The surface that this antibody fragment covered on its target, a PIN domain-containing protein from Companilactobacillus, was mostly helical. It offered a hydrophobic patch, a number of polar and charged side chains around it, and a short acidic loop. All structures and outcomes here were computed, so each change in binding is a prediction and not a measurement.

Target sequence: MKPEKNKYLVLETNVLLESFLTYREVFTEYFKTMKVIERGEALRYETYSRLTDNYMSNIHRFIKVCDSYITKYHFEETVMAESLNKYFVVLIDAINCLDIDSDSIDHLSLEQSKAKIKSSEVEFMNTINFLVK

Starting Fv: VH: EVQLVESGGGLVQPGGSLRLSCAASGFISDYYFIHWVRQAPGKGLEWVAAIRLYDGNTYYADSVKGRFTISADTSKNTAYLQMNSLRAEDTAVYYCSRSGILPRPLVWGQGTLVTVSS VL: DIQMTQSPSSLSASVGDRVTITCRASQDILDWLAWYQQKPGKAPKLLIYSADSLESGVPSRFSGSRSGTDFTLTISSLQPEDFATYYCQQSRSNRWTFGQGTKVEIK

Residues are numbered sequentially along each chain, not by an antibody scheme. At the start, heavy-chain Ile101 and Leu102 in CDR-H3 covered the patch around target Phe88, and both hydrogen-bonded through their backbones to target Asn85. Heavy-chain Arg98 and Arg104 paired with Glu77 and Glu76 of the target's loop, while CDR-L1 lay against target Met56, His60 and Lys64.

The first step, heavy-chain Y31E/P105Y, was predicted to bind far worse than the start. Tyr31 had rested on target Glu82, Asn85 and Lys86, and Pro105 on target Glu76. The variant could not be placed reliably, so repulsion between the new glutamate and Glu82 was only a possibility, and neither substitution could be blamed alone.

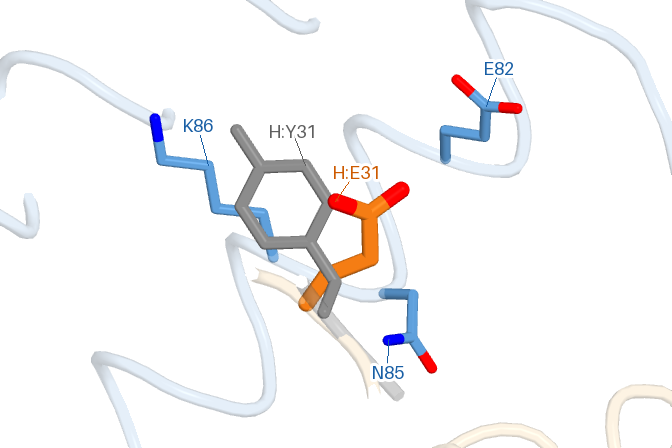
Heavy-chain Y31E, with the old side chain in gray, the new one in orange, and target Glu82, Asn85 and Lys86 in blue. Dashes in these pictures mark polar contacts in a single prediction; the text follows the consensus of the predictions, so the two can differ.

Heavy-chain R104Q, on its own, was predicted to destabilize the complex greatly. The arginine had formed a hydrogen bond to target Thr71 and a salt bridge to target Glu76. Glutamine is shorter and neutral, and no dependable pose emerged with it, suggesting that arginine's reach and charged tip mattered together.

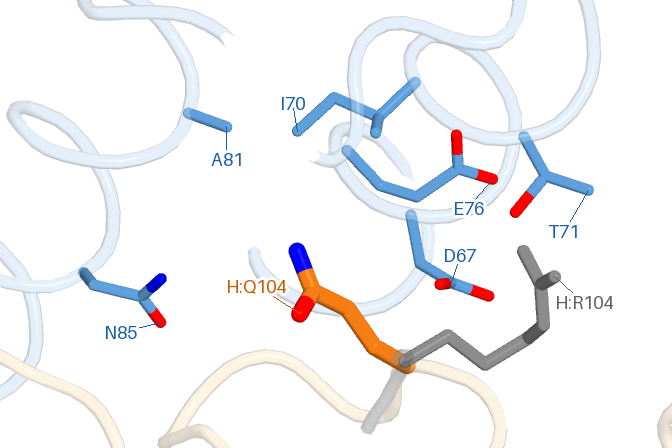
Heavy-chain R104Q near target Asp67, Thr71 and Glu76.

Heavy-chain P105H left predicted binding about the same and was not kept. Where proline had leaned on target Glu76, histidine hydrogen-bonded to that residue's backbone and touched target Ala81 and Asn85. Losses nearby, including the salt bridge of heavy-chain Arg104, may have offset those gains.

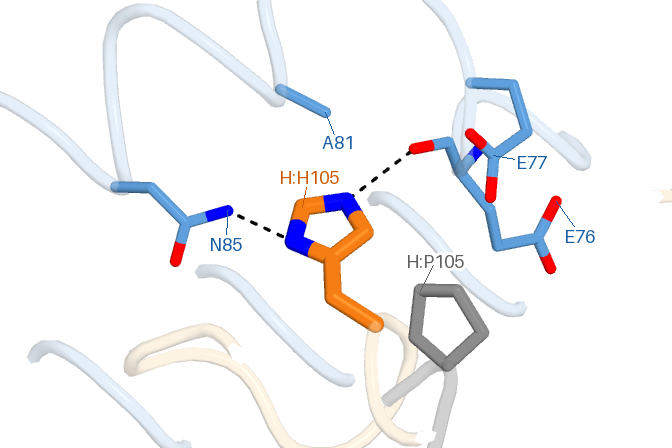
Heavy-chain P105H with target Glu76, Glu77, Ala81 and Asn85.

Combining heavy-chain Y31W/Y54T with light-chain D31H gave a design predicted to bind far worse. The tyrosines had covered target Glu82, Asn85, Lys86 and Val89, and the aspartate had engaged target His60 and Lys64. Without a trustworthy model of the variant, the cause remained open.

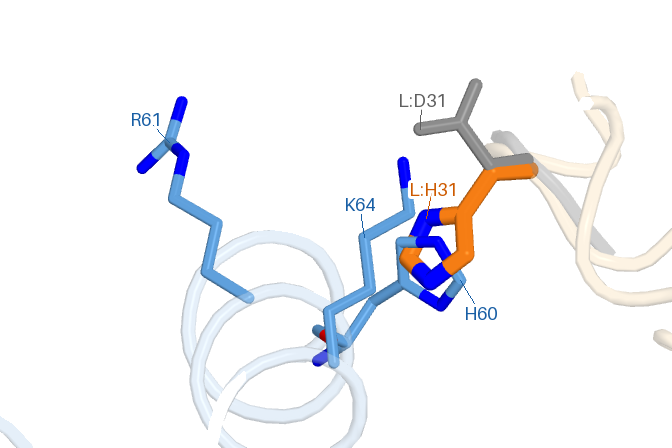
Light-chain D31H, laid onto the earlier design's pose, beside target His60, Arg61 and Lys64.

Heavy-chain Y54D/P103L/R104K was predicted to destabilize the complex severely. Positions 54 and 103 lost their hold on target Val89 and Asp67, respectively. Lysine only grazed Asp67 and reproduced neither of arginine's bonds, so in this combination a positive charge was not enough to preserve them.

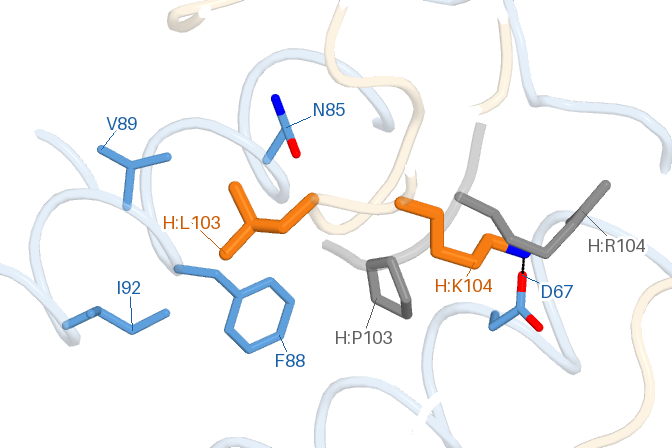
Heavy-chain P103L/R104K, with the old binder laid onto the new pose, near target Asp67, Asn85 and Phe88.

With heavy-chain Y54I/R104Y, the design was again predicted to bind far worse. No reliable pose showed what became of the contacts with target Val89, Thr71 and Glu76. Every variant lacking heavy-chain Arg104 had now fared badly, though only R104Q isolated that position.

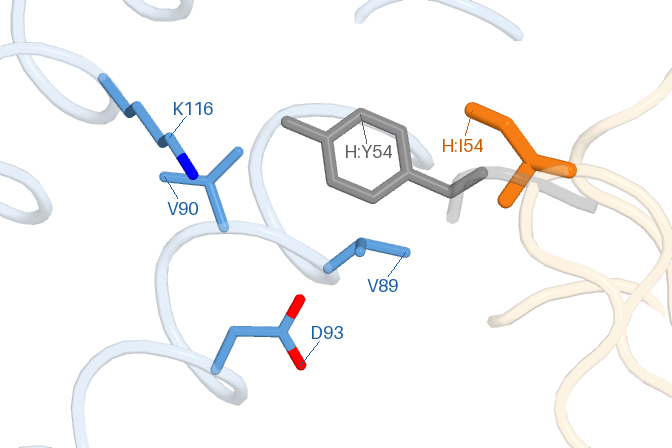
Heavy-chain Y54I with target Val89, Val90, Asp93 and Lys116.

Heavy-chain I101V with light-chain Y49N was predicted to destabilize the complex by a wide margin. Valine stayed on target Phe88, Val89 and Ile92 but no longer reached Ile63, while asparagine lost the tyrosine's hydrogen bond to target Asp67. Shortening either side chain could have been responsible.

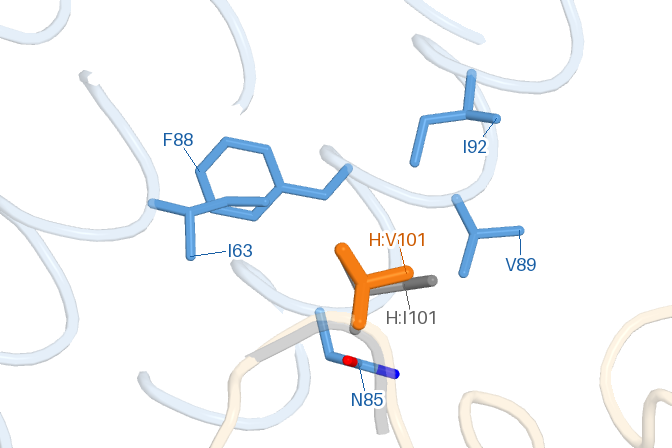
Heavy-chain I101V among target Ile63, Phe88, Val89 and Ile92.

The next step, heavy-chain L102I/P105S plus light-chain D31I, was predicted to bind worse. Heavy-chain Ile102 remained against target Phe88, and Ser105 traded packing on target Glu76 for a hydrogen bond to Asn85. Light-chain Ile31 still touched target His60 but had no polar bond to it or to Lys64. The new contacts apparently did not repay the losses.

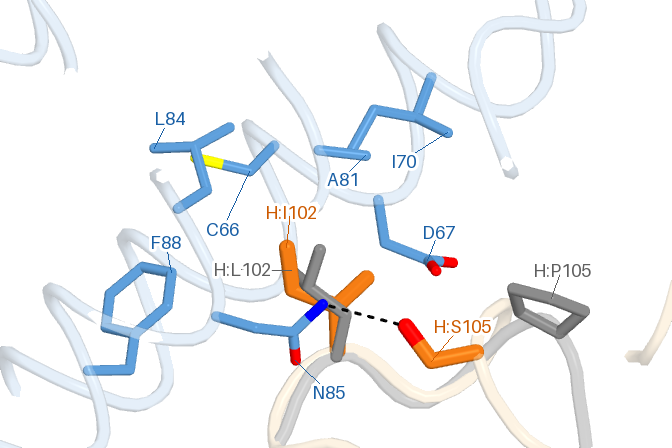
Heavy-chain L102I/P105S with target Asp67, Ile70, Leu84, Asn85 and Phe88.

Heavy-chain R52K with light-chain L30F/S53T was predicted to bind better, and it replaced the start as the best design so far. Heavy-chain Lys52 kept the salt bridge to target Asp93 while giving up contact with Val89. Light-chain Phe30 added target Ser57 to the Met56 and His60 that leucine had covered, and Thr53, like the serine before it, made no lasting contact. The broad aromatic ring was a plausible source of the gain, but it was not tested alone.

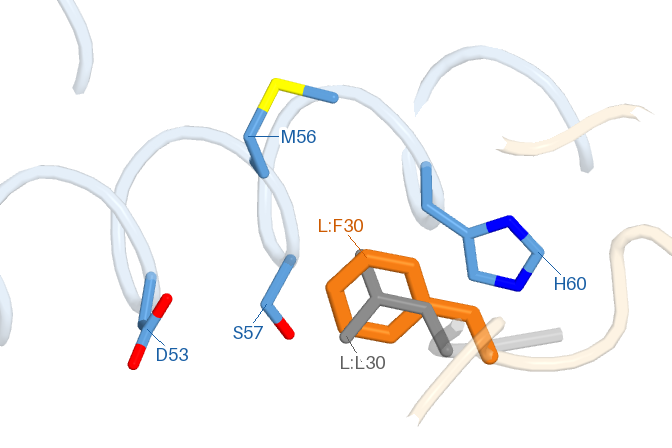
Light-chain L30F beside target Asp53, Met56, Ser57 and His60.

On that background, heavy-chain S29I was predicted to destabilize the complex sharply. Serine had only brushed target Glu82, and isoleucine found no steady partner. Elsewhere, heavy-chain Tyr31 lost its packing on target Asn85, and light-chain Tyr49 its hydrogen bond to target Asp67. The branched side chain may have disturbed CDR-H1, since its own contacts hardly explained so large an effect.

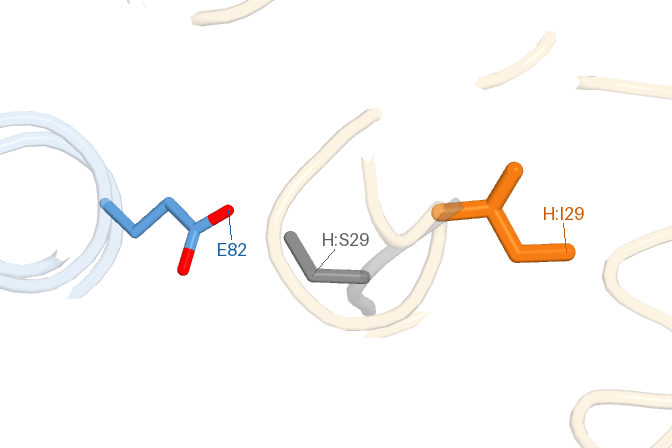
Heavy-chain S29I and target Glu82.

Heavy-chain I101W was predicted to stabilize the complex and was carried forward. Tryptophan kept the backbone hydrogen bond to target Asn85 and the packing on Phe88, Val89 and Ile92, though not on Ile63. Its neighbor, heavy-chain Leu102, gained contact with target Ile70 and Ala81. The large indole probably covered the hydrophobic patch more fully and helped seat the loop.

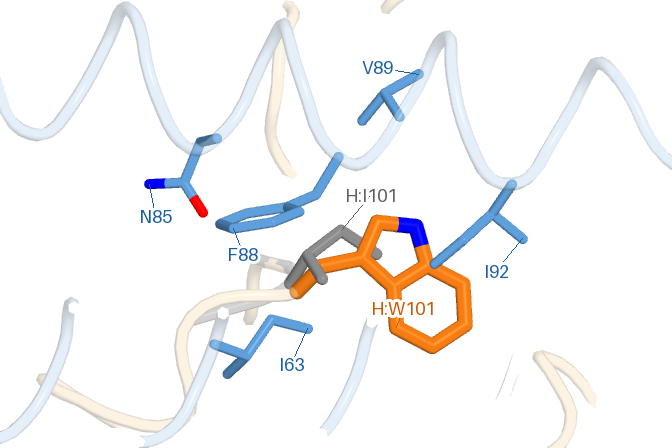
Heavy-chain I101W with target Ile63, Asn85, Phe88, Val89 and Ile92.

Light-chain D31L was predicted to bind worse than this new best design so far. Leucine lay against target His60 and Lys64 but could not form aspartate's salt bridge to the lysine. As with the earlier isoleucine, a bulky nonpolar group seemed a poor exchange beside these polar residues.

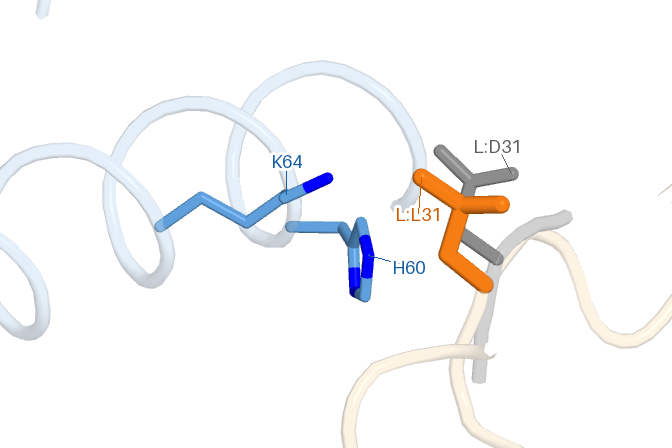
Light-chain D31L next to target His60 and Lys64.

Light-chain D52S made no appreciable difference to predicted binding, and the aspartate stayed. It had only skimmed target Lys64, so little seemed to be lost when serine made no steady contact.

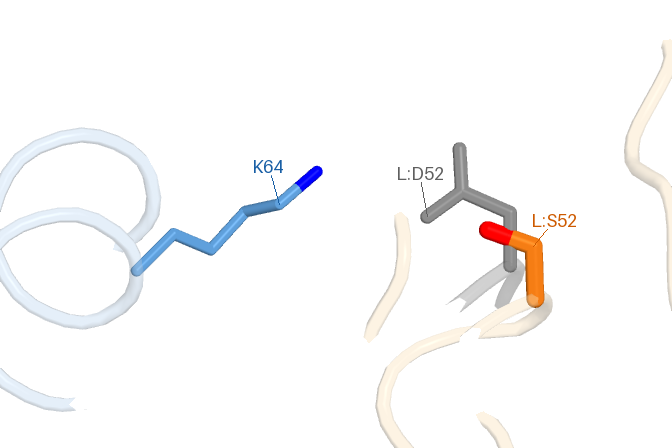
Light-chain D52S and target Lys64.

Heavy-chain W101S/P103L was predicted to bind far worse. Serine left the hydrophobic patch and scarcely reached target Asn85, while position 103 moved from target Asp67 to Asn85 and Phe88. This suggested a displaced CDR-H3, which losing either the large ring or the rigid proline could have caused.

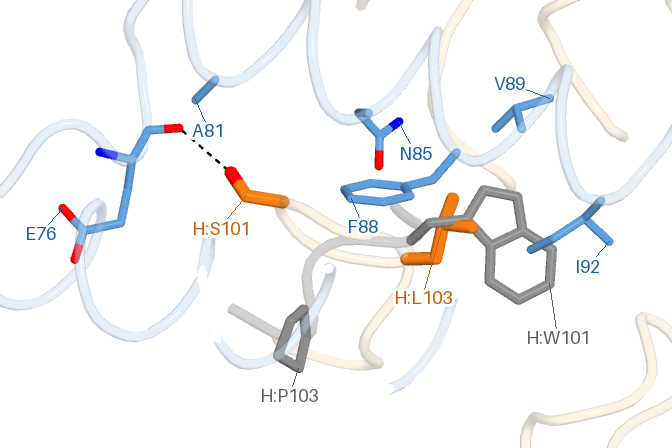
Heavy-chain W101S/P103L, with the old binder laid onto the new pose, near target Asn85, Phe88, Val89 and Ile92.

Predicted binding was essentially unchanged by light-chain F30M, which was not adopted. Methionine kept the contacts with target Met56 and Ser57 and touched His60 in place of Asp53. A sizeable nonpolar side chain seemed to serve here even without a ring.

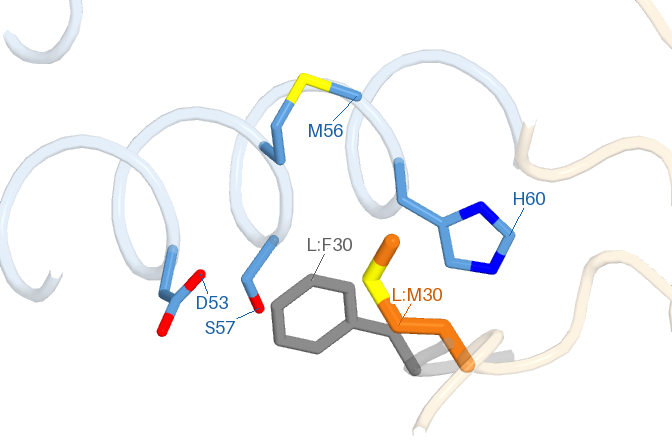
Light-chain F30M with target Asp53, Met56, Ser57 and His60.

Heavy-chain W101Y/P103N with light-chain T53L was predicted to destabilize the complex. Tyrosine retained tryptophan's partners, asparagine hydrogen-bonded to target Asp67 where proline had packed, and leucine newly reached target Lys64. However, heavy-chain Arg104 lost its bonds to target Thr71 and Glu76, a cost that may have outweighed the local gains.

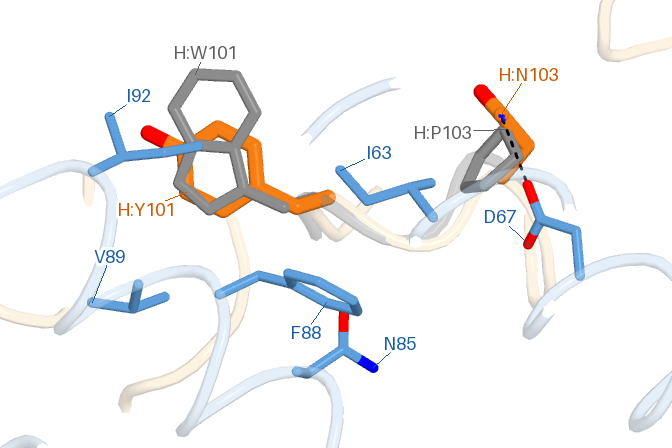
Heavy-chain W101Y/P103N among target Asp67, Asn85, Phe88, Val89 and Ile92.

Heavy-chain G100S with light-chain D31G was predicted to bind better, and both substitutions were kept. Heavy-chain Ser100 hydrogen-bonded to target Asn85, which glycine had hardly touched. Light-chain Gly31 gave up the salt bridge to target Lys64 and bonded through its backbone to His60, while light-chain Trp32 lost its hydrogen bond to that histidine and gained contact with target Ile59. The salt bridge from position 31 was thus dispensable in this pairing, although the two substitutions' contributions could not be separated.

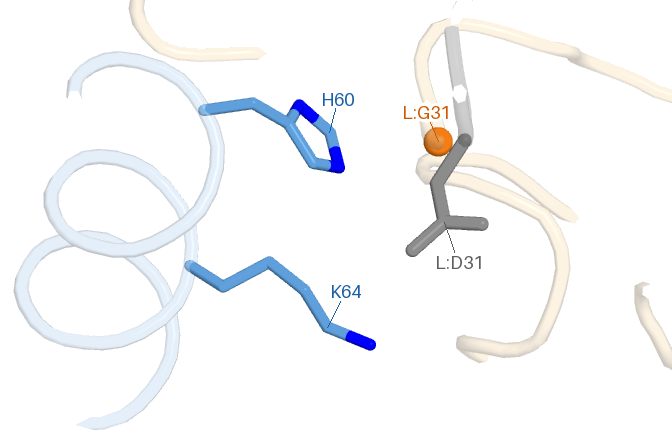
Light-chain D31G beside target His60 and Lys64.

That step gave the best design overall, which carried heavy-chain R52K/G100S/I101W and light-chain L30F/D31G/S53T. It had a confidently modelled interface and was predicted to bind far better than the start.

Final Fv: VH: EVQLVESGGGLVQPGGSLRLSCAASGFISDYYFIHWVRQAPGKGLEWVAAIKLYDGNTYYADSVKGRFTISADTSKNTAYLQMNSLRAEDTAVYYCSRSSWLPRPLVWGQGTLVTVSS VL: DIQMTQSPSSLSASVGDRVTITCRASQDIFGWLAWYQQKPGKAPKLLIYSADTLESGVPSRFSGSRSGTDFTLTISSLQPEDFATYYCQQSRSNRWTFGQGTKVEIK

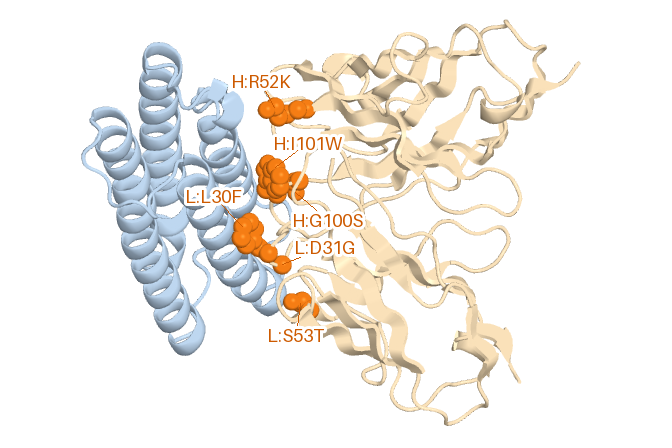
The whole final complex, with the target in pale blue, the binder in pale orange, and side chains that differ from the start as orange spheres.

Taken together, the predictions favored an interface built around CDR-H3. At heavy-chain 101 they favored a large hydrophobic side chain, with tryptophan the best of those tried, over target Phe88, Val89 and Ile92. At heavy-chain 104 they favored arginine reaching target Glu76. Heavy-chain Leu102 and Pro103 were best left alone and Ser100 offered a hydrogen bond to target Asn85, though this evidence came only from combined substitutions. The same caution applied to keeping heavy-chain Tyr31 and Tyr54, light-chain Tyr49, and a positive residue at heavy-chain 52 opposite target Asp93.

On the light chain, the predictions favored phenylalanine or methionine at position 30, against target Met56, and glycine or aspartate at 31, beside target His60. They argued against replacing heavy-chain Arg104, shrinking heavy-chain 101, or putting a branched hydrophobic side chain at heavy-chain 29 or light-chain 31, where the nearby target surface was polar.